# Mutating a nanobody against a DUF982 protein

The target is a DUF982 domain-containing protein from Hyphomicrobiales.

Target sequence: MSKPMEIRPFGIAIDVKPGGYRVVKSIQQMSEILLDRWPEDKRNDDWEVARAACARALDTWTSAEAARAAFIMAAQAANIHVDADASGSSLPKVGDRWL

Starting nanobody, numbered sequentially along the chain: QVQLVETGGGLVQAGGSLRLSCAASGNISSIHIMGWFRQAPGKQRELVAAINVGGITVYADSVKGRFTISRDNTKGSVYLQMNSLKPEDTAVYYCAAISLLSRSTVDEYWGRGTQVTVSS

Structure prediction before any mutation:
């Protein structure tokens, strides 16, 4: 058994209603999404990097931040929307906020 | 193996600009993500910005709108344009790279860092 390795939270629009976000708070949650929820036709090199970075990032904050960045990039490459300020005011909305 | 060398750090007044450069050497073709981290005295190292081979970027909230990361695909170089600098941006800035070597295997590489000091 292990404690979740925490990261700065972010929202990801996967397995949610339009405009909604799942809040991701740990390496374990990122790994679960990559392995269990990621569309199979979107498992490209960005996905491979994110999965490997999550597996590597068990011990250090720097590795946790690198894994978080790699995950967000994989989501963007798959056209899965991410809200990097999930704890802020960037909450579920109708339509897009581009930029 | 990959080696990373940062340049462009220095002293600048608040409101000013600096451009950091990072040159990669060695197995450049394996590099998938390049980016910048920073560490201020007494703080943990934090992500500033990252960019992958496809040009997808991620920024820390504290630097969005002020910093721009870019990448030269042919040289294996990454750049950080830092505008509207604030004293809280003072830190050692480290270049980092993530290489994808084989299925499910990555390596991380780090530069030695370059000091950025923003005076009021």
């Amino acid at each position: 058994m292990s404690k979740p390795m925490e990261i700065r939270p972010f929202g990801i629009a996967i397995d949610v209603k339009p405009g909604g976000y799942r809040v991701v708070k740990s390496i374990q949650q990122m790994s679960e999404i990559l392995l269990d929820r990621w569309p199979e036709d979107k498992r490209n090199d960005d996905w491979e990097v994110a999965r490997a970075a999550c597996a590597r990032a068990l011990d250090t904050w720097t590795s946790a931040e690198a894994a978080r960045a790699a995950f967000i990039m994989a989501a963007q490459a798959a056209n899965i929307h991410v809200d990097a300020d999930a704890s802020g005011s960037s909450l579920p909305k109708v339509g897009d906020r581009w930029l | 193996q990959v080696q990373l060398v940062e340049t462009g750090g220095g002293l600048v007044q608040a409101g000013g600009s600096l451009r950091l450069s990072c040159a990669a050497s060695g197995n450049i073709s394996s590099i998938h993500i390049m980016g910048w981290f920073r560490q201020a005295p007494g703080k943990q190292r934090e992500l500033v910005a990252a960019i992958n081979v496809g040009g997808i970027t991620v920024y820390a909230d504290s630097v969005k709108g002020r910093f721009t990361i870019s990448r030269d695909n042919t040289k294996g170089s990454v750049y950080l344009q830092m505008n509207s600098l604030k004293p809280e941006d003072t830190a050692v800035y480290y270049c980092a790279a993530i290489s994808l070597l084989s299925r499910s295997t990555v390596d991380e590489y780090w530069g030695r860092g370059t000091q950025v000091t923003v005076s009021s």

All structures and binding outcomes here are computed predictions, not experimental measurements.

## CDR1

The first mutant, I33K, has much lower predicted affinity than the starting nanobody, our initial template. The binder's Ile33 rests against Ala70 and Met73 of the target, and with lysine there, no reliable bound structure emerges. A charged amine is probably a poor partner for these nonpolar side chains.

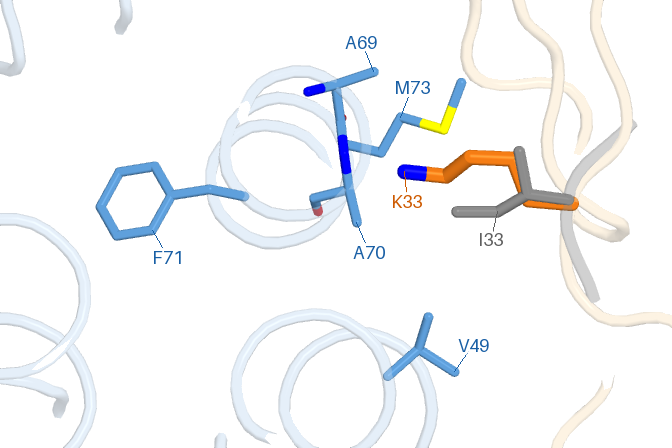
I33K overlaid on the earlier design's pose near target Ala70 and Met73, with the old side chain gray, the new one orange and target residues blue. Only one of the repeated predictions is pictured each time, with dashes for its possible hydrogen bonds; a bond that most other predictions lack is treated as absent in the text.

## CDR3 and its neighboring helices

With S104G, predicted affinity is higher. Ser104 in CDR3 hydrogen-bonds to the target's Glu48 and Arg51, whereas glycine bonds only to Arg51, through its backbone. Binder Leu47 gains a backbone hydrogen bond to target Glu65, and binder Asp107 loses its salt bridge with target Arg56. Glycine's flexibility may let the loop settle more comfortably. This mutant becomes the template.

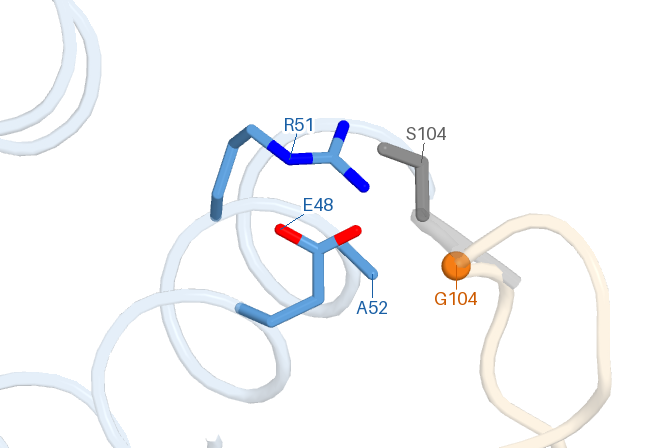
S104G beside target Glu48, Arg51 and Ala52.

I33P+E108Y lowers predicted affinity. Proline keeps Ile33's contacts with target Val49 and Met73 but no longer reaches Ala70. In CDR3, Glu108 forms a salt bridge with target Arg56 and a hydrogen bond to Ser63; tyrosine gives up both, lying against those residues and Ala53 and Ala66 instead. Either the reduced nonpolar contact or the missing charge could be responsible, so neither mutation can be singled out.

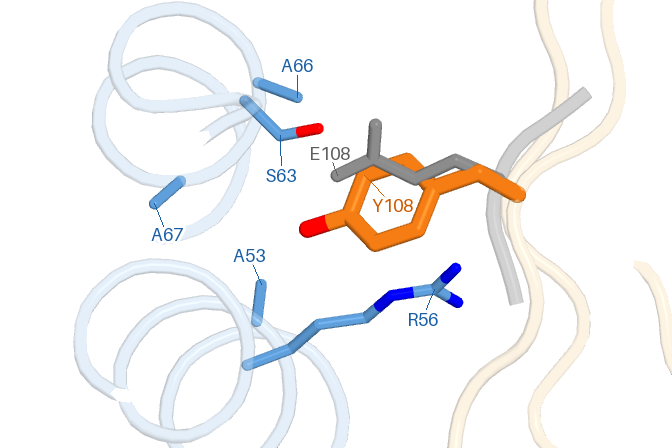
E108Y among target Ala53, Arg56, Ser63, Ala66 and Ala67.

Predicted affinity is also lower for V106T. The binder's Val106 sits against target Val49, Ala52, Ala53 and Arg56, and threonine retains only Ala52. The two side chains have nearly the same shape, which suggests that a hydroxyl in place of a methyl is unwelcome on this largely nonpolar patch.

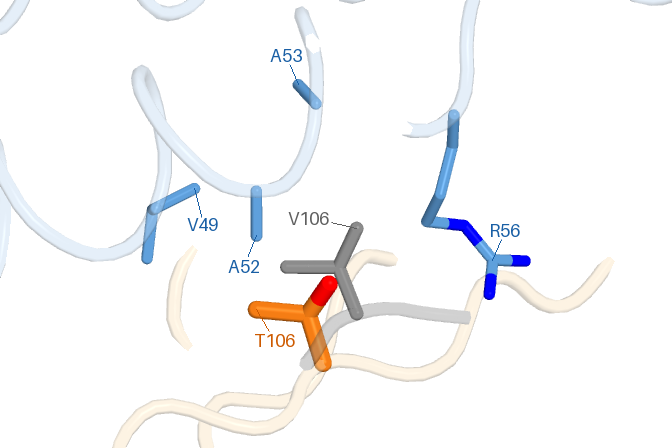
V106T with target Val49, Ala52, Ala53 and Arg56.

## CDR2 and the Met73 helix

I56V gives much higher predicted affinity. The binder's Ile56 touches target Gln76 and Ala77, and valine, though a carbon smaller, reaches Met73 as well. Binder His32, Phe37 and Glu46 also pick up contacts with target Asp46, Ala69 and Arg8, respectively, while Gly104 loses its bond to target Arg51. The shorter side chain may let CDR2 sit more snugly on the helix. The template now carries S104G+I56V.

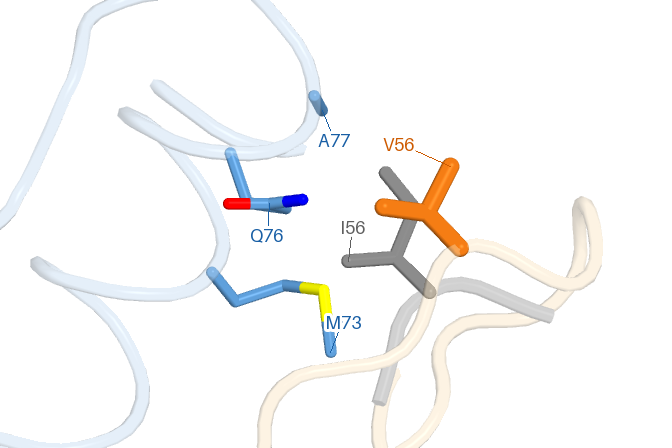
I56V against target Met73, Gln76 and Ala77.

For V58M, predicted affinity is far lower. Val58 in CDR2 spans the target's Ile72, Met73 and Gln76. Methionine holds on to Ile72 and Met73 but trades Gln76 for Ala69, which the binder's framework residues Phe37 and Leu47 cease to touch. A long, flexible side chain seems to disturb the fit here, even when it is hydrophobic.

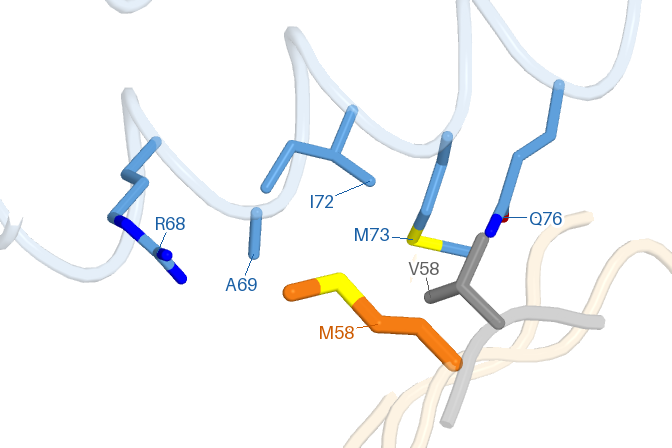
V58M near target Ala69, Ile72, Met73 and Gln76.

N52I sharply lowers predicted affinity. The binder's Asn52 does double duty, hydrogen-bonding to target Asp46 while leaning on Met73. Isoleucine preserves the Met73 contact, but its side chain cannot donate a hydrogen bond. Leaving the aspartate without this partner is a plausible cause, and the framework's contacts with target Ala69 disappear too.

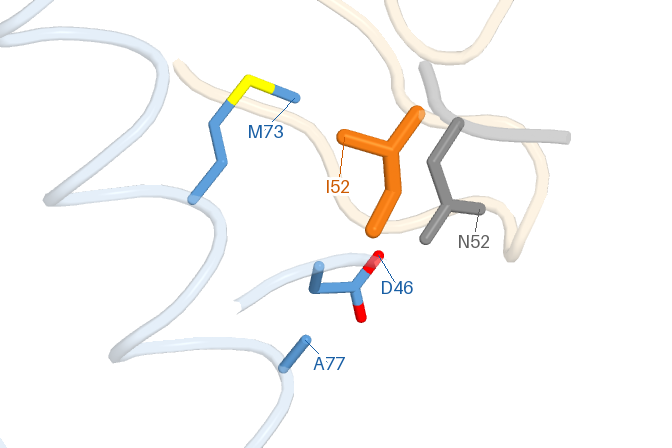
N52I with target Asp46, Met73 and Ala77.

With N52F, predicted affinity is again much lower, and the complex cannot be modelled with confidence. Phenylalanine has nothing to replace asparagine's hydrogen bond to target Asp46, and its ring may be too large for the space beside Met73.

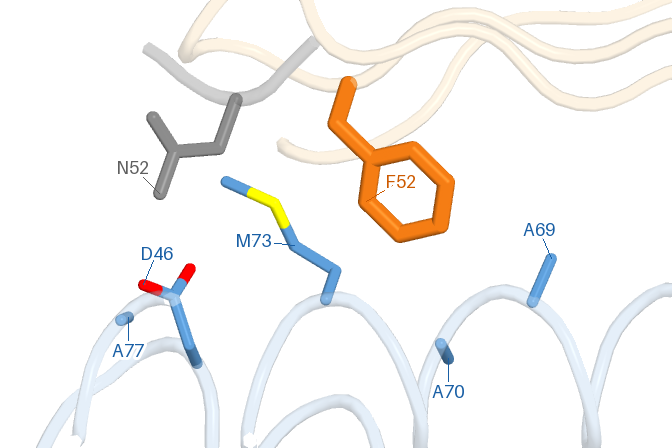
N52F near target Asp46, Ala70, Met73 and Ala77.

V58K leaves predicted affinity far lower than the template's. Lysine still touches target Ile72 and extends to hydrogen-bond with the backbone of Val82, but it abandons valine's contacts with Met73 and Gln76. As with methionine, extra reach appears to be a poor exchange for a compact fit on the helix.

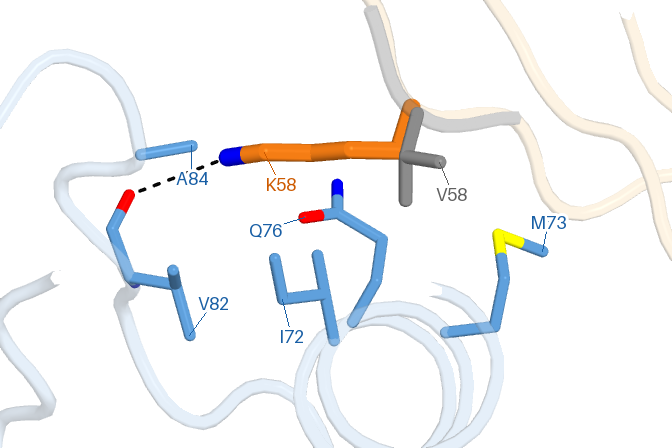
V58K with target Ile72, Met73, Gln76 and Val82.

## CDR3 and the start of CDR2

Predicted affinity is much lower with V106L. Leucine keeps valine's contacts with target Val49, Ala52 and Ala53, and adds both packing and a backbone hydrogen bond with Arg56. Those local contacts don't explain the result. Farther away, binder Ile33 loses target Ala70 and binder Arg103 loses target Glu48, so the added bulk may shift the nanobody. Together with V106T, this suggests that both size and nonpolar character matter here.

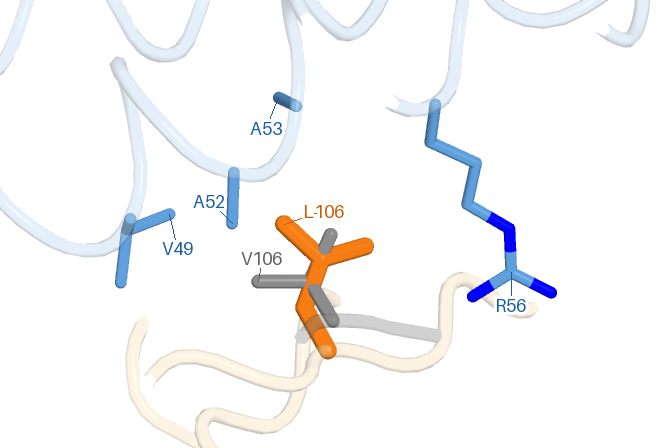
V106L with target Val49, Ala52, Ala53 and Arg56.

R103H leaves predicted affinity about the same. Arg103 in CDR3 lies against the target's Glu48, while histidine makes no lasting contact with the target. Binder Gly104 regains its backbone bond to target Arg51. The arginine apparently contributes little that the interface cannot do without, and the template is unchanged.

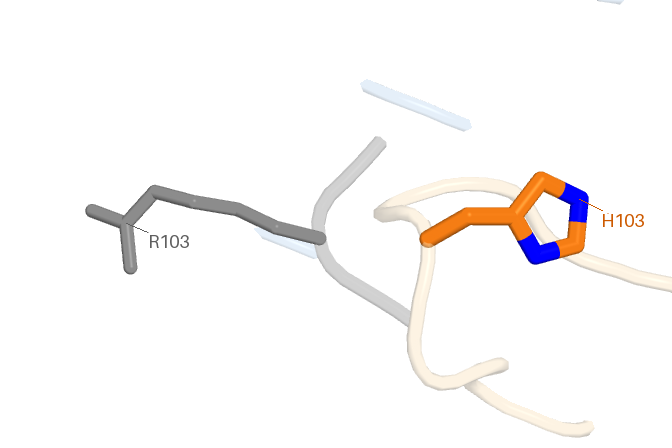
R103H, with the old binder overlaid on the new pose and no target residue near enough to draw.

The I51P mutant has far lower predicted affinity. The binder's Ile51 only grazes target Met73, and so does proline, so the cause is probably indirect. Proline restricts the backbone and lacks an amide hydrogen, which could distort the strand leading into CDR2. Consistent with that, binder Val56 loses its contact with target Met73.

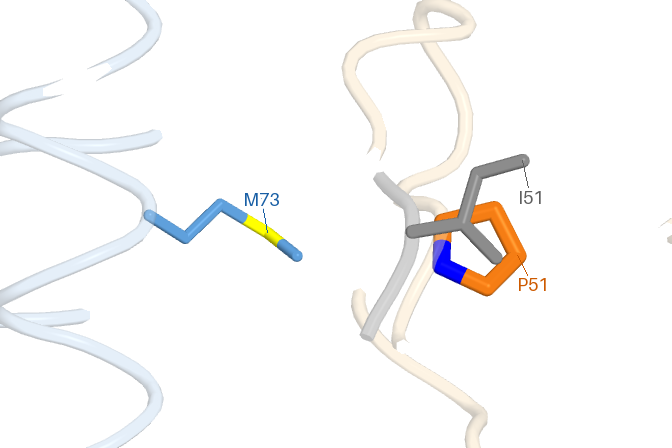
I51P near target Met73.

## Around the target's Asp45 and Val49

L100V makes little difference to predicted affinity. Leu100 in CDR3 rests on target Asp45 and Val49, whereas the shorter valine merely brushes Val49. Leucine's packing at this spot therefore seems dispensable.

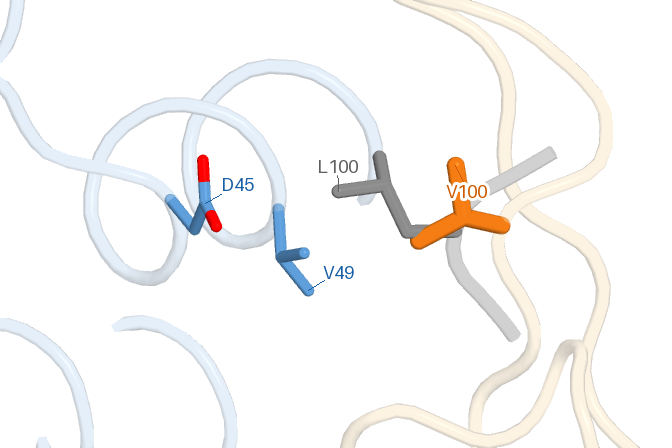
L100V near target Asp45 and Val49.

For V58T+L100W, predicted affinity is essentially unchanged. Threonine keeps Val58's contacts with target Ile72 and Gln76 but lets go of Met73, while tryptophan adds target Glu48 to the residues leucine touches. Threonine is short and branched like valine, which may be why this mutant fares better than those with methionine or lysine at position 58. However, a gain from one mutation could be hiding a loss from the other.

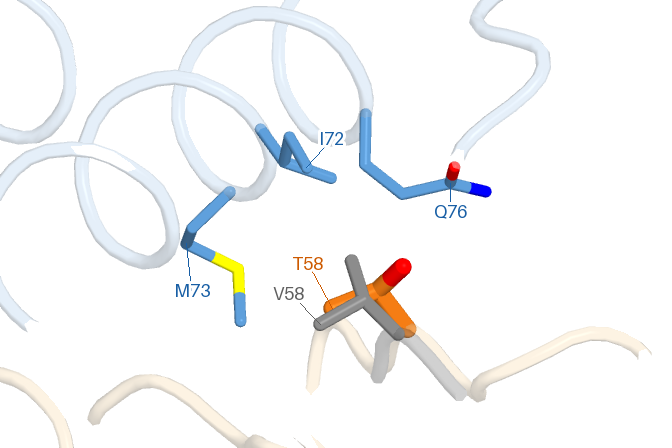
V58T against target Ile72, Met73 and Gln76.

With L100D, predicted affinity stays roughly level. Aspartate keeps leucine's contact with target Val49 and drops the one with Asp45. A negative charge might be expected to fare badly near the target's Asp45 and Glu48, so this tolerance suggests that the side chain has room to turn away from them.

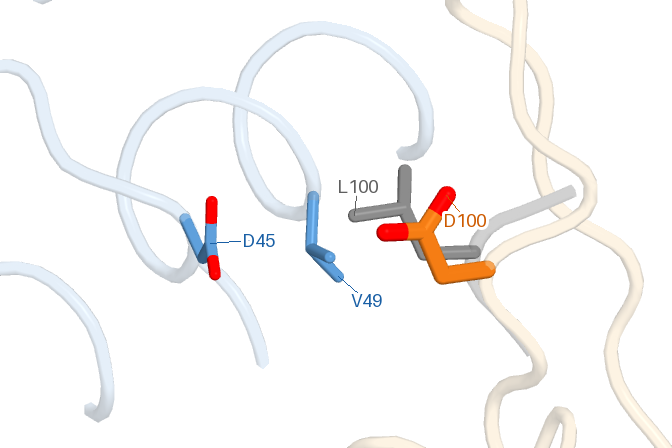
L100D near target Asp45 and Val49.

I98V+R103Q has lower predicted affinity. Ile98 in CDR3 touches target Ala66, but valine loses that contact and only skims Val49. Glutamine gives up Arg103's contact with target Glu48 and finds no stable substitute. Since R103H loses the same contact at little cost, I98V is the likelier cause, although it is not tested alone.

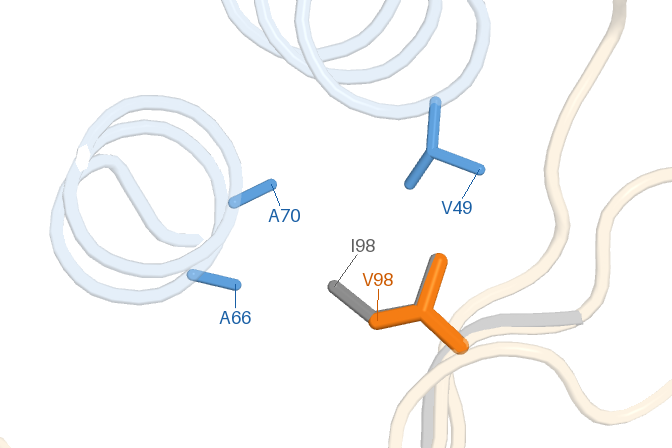
I98V near target Val49, Ala66 and Ala70.

## Facing the target's charged residues

N52Y makes predicted affinity much lower. Asparagine's contacts with target Asp46 and Met73 give way to a complex with no dependable predicted arrangement. Tyrosine can donate a hydrogen bond, but its hydroxyl sits at the far end of a large ring. Taken with isoleucine and phenylalanine, it suggests that this position needs a donor that is also small.

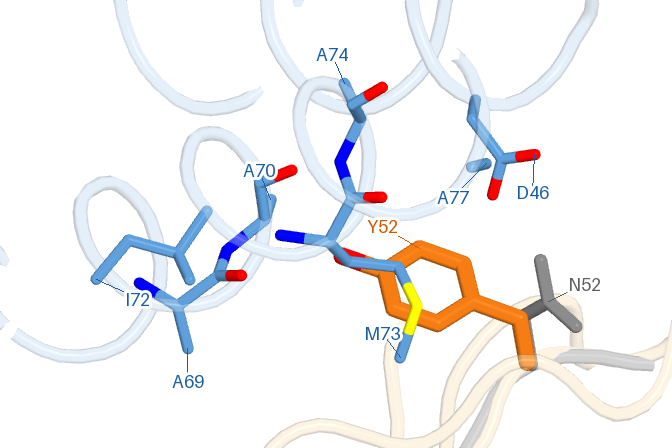
N52Y overlaid on the earlier design's pose, near target Asp46, Ala70, Met73 and Ala77.

Predicted affinity is higher for L100R+E108D. Arginine keeps Leu100's contacts with target Asp45 and Val49 and adds salt bridges to Asp45 and Glu48. Asp108 preserves glutamate's hydrogen bond to target Ser63, touches Ala66 and forms a salt bridge with Arg56, which Glu108 lacks in this template. Binder His32 loses some packing on target Asp45 and Asp46. Both new side chains meet opposite charges, a plausible source of the gain, but their separate contributions are unknown. Both mutations are kept.

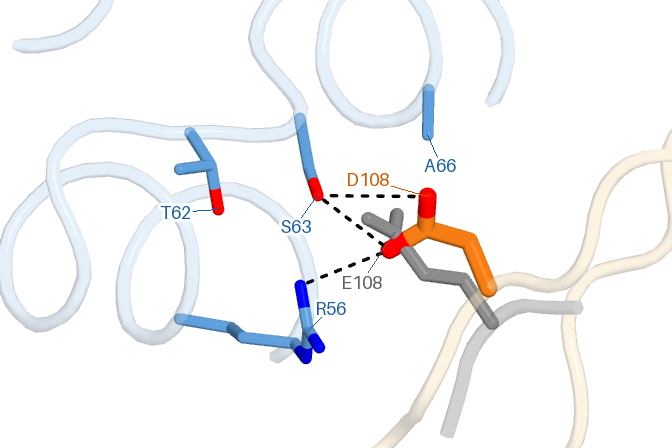
E108D with target Arg56, Thr62, Ser63 and Ala66.

## The whole interface

The best design carries I56V+L100R+S104G+E108D. Its predicted affinity is much higher than the starting nanobody's, and its interface is modelled with confidence.

Final sequence: QVQLVETGGGLVQAGGSLRLSCAASGNISSIHIMGWFRQAPGKQRELVAAINVGGVTVYADSVKGRFTISRDNTKGSVYLQMNSLKPEDTAVYYCAAISRLSRGTVDDYWGRGTQVTVSS

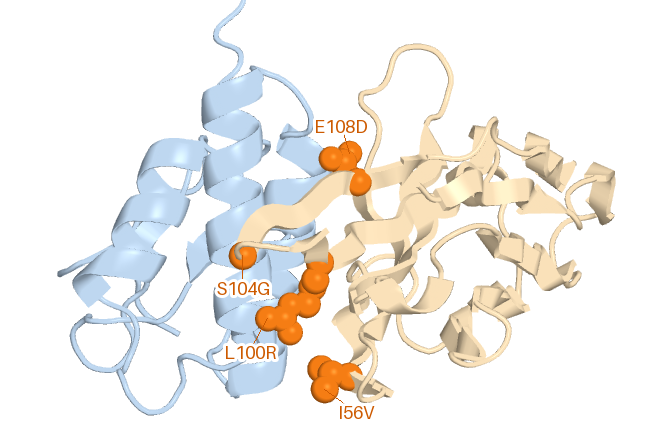
The final complex, with the target pale blue, the binder pale orange and side chains that differ from the start as orange spheres.

## What this target wants from a binder

The predictions favor compact, nonpolar side chains against the target's helices. The binder's Ile33, Val56 and Val58 cover the surface running from target Ala70 through Met73 to Ala77, and trimming position 56 to valine gives the largest predicted gain. Binder Val106 suits the target's Val49, Ala52 and Ala53, and Ile98 is probably worth keeping against target Ala66.

Polar contacts complete the interface. The predictions favor a small hydrogen-bond donor, asparagine, at binder position 52, where it joins His32 in bonding to target Asp46. In CDR3 they favor glycine at 104 and, as a pair, arginine at 100 facing the target's Asp45 and Glu48 with aspartate at 108 facing its Arg56 and Ser63. Position 100 otherwise accepts varied side chains, and 103 tolerates histidine.

The changes to avoid, by these predictions, are lysine at binder position 33, proline at 51, hydrophobic or aromatic replacements at 52, long side chains at 58, and a larger or more polar residue at 106. On this target, a close fit appears to count for more than extra bulk or reach.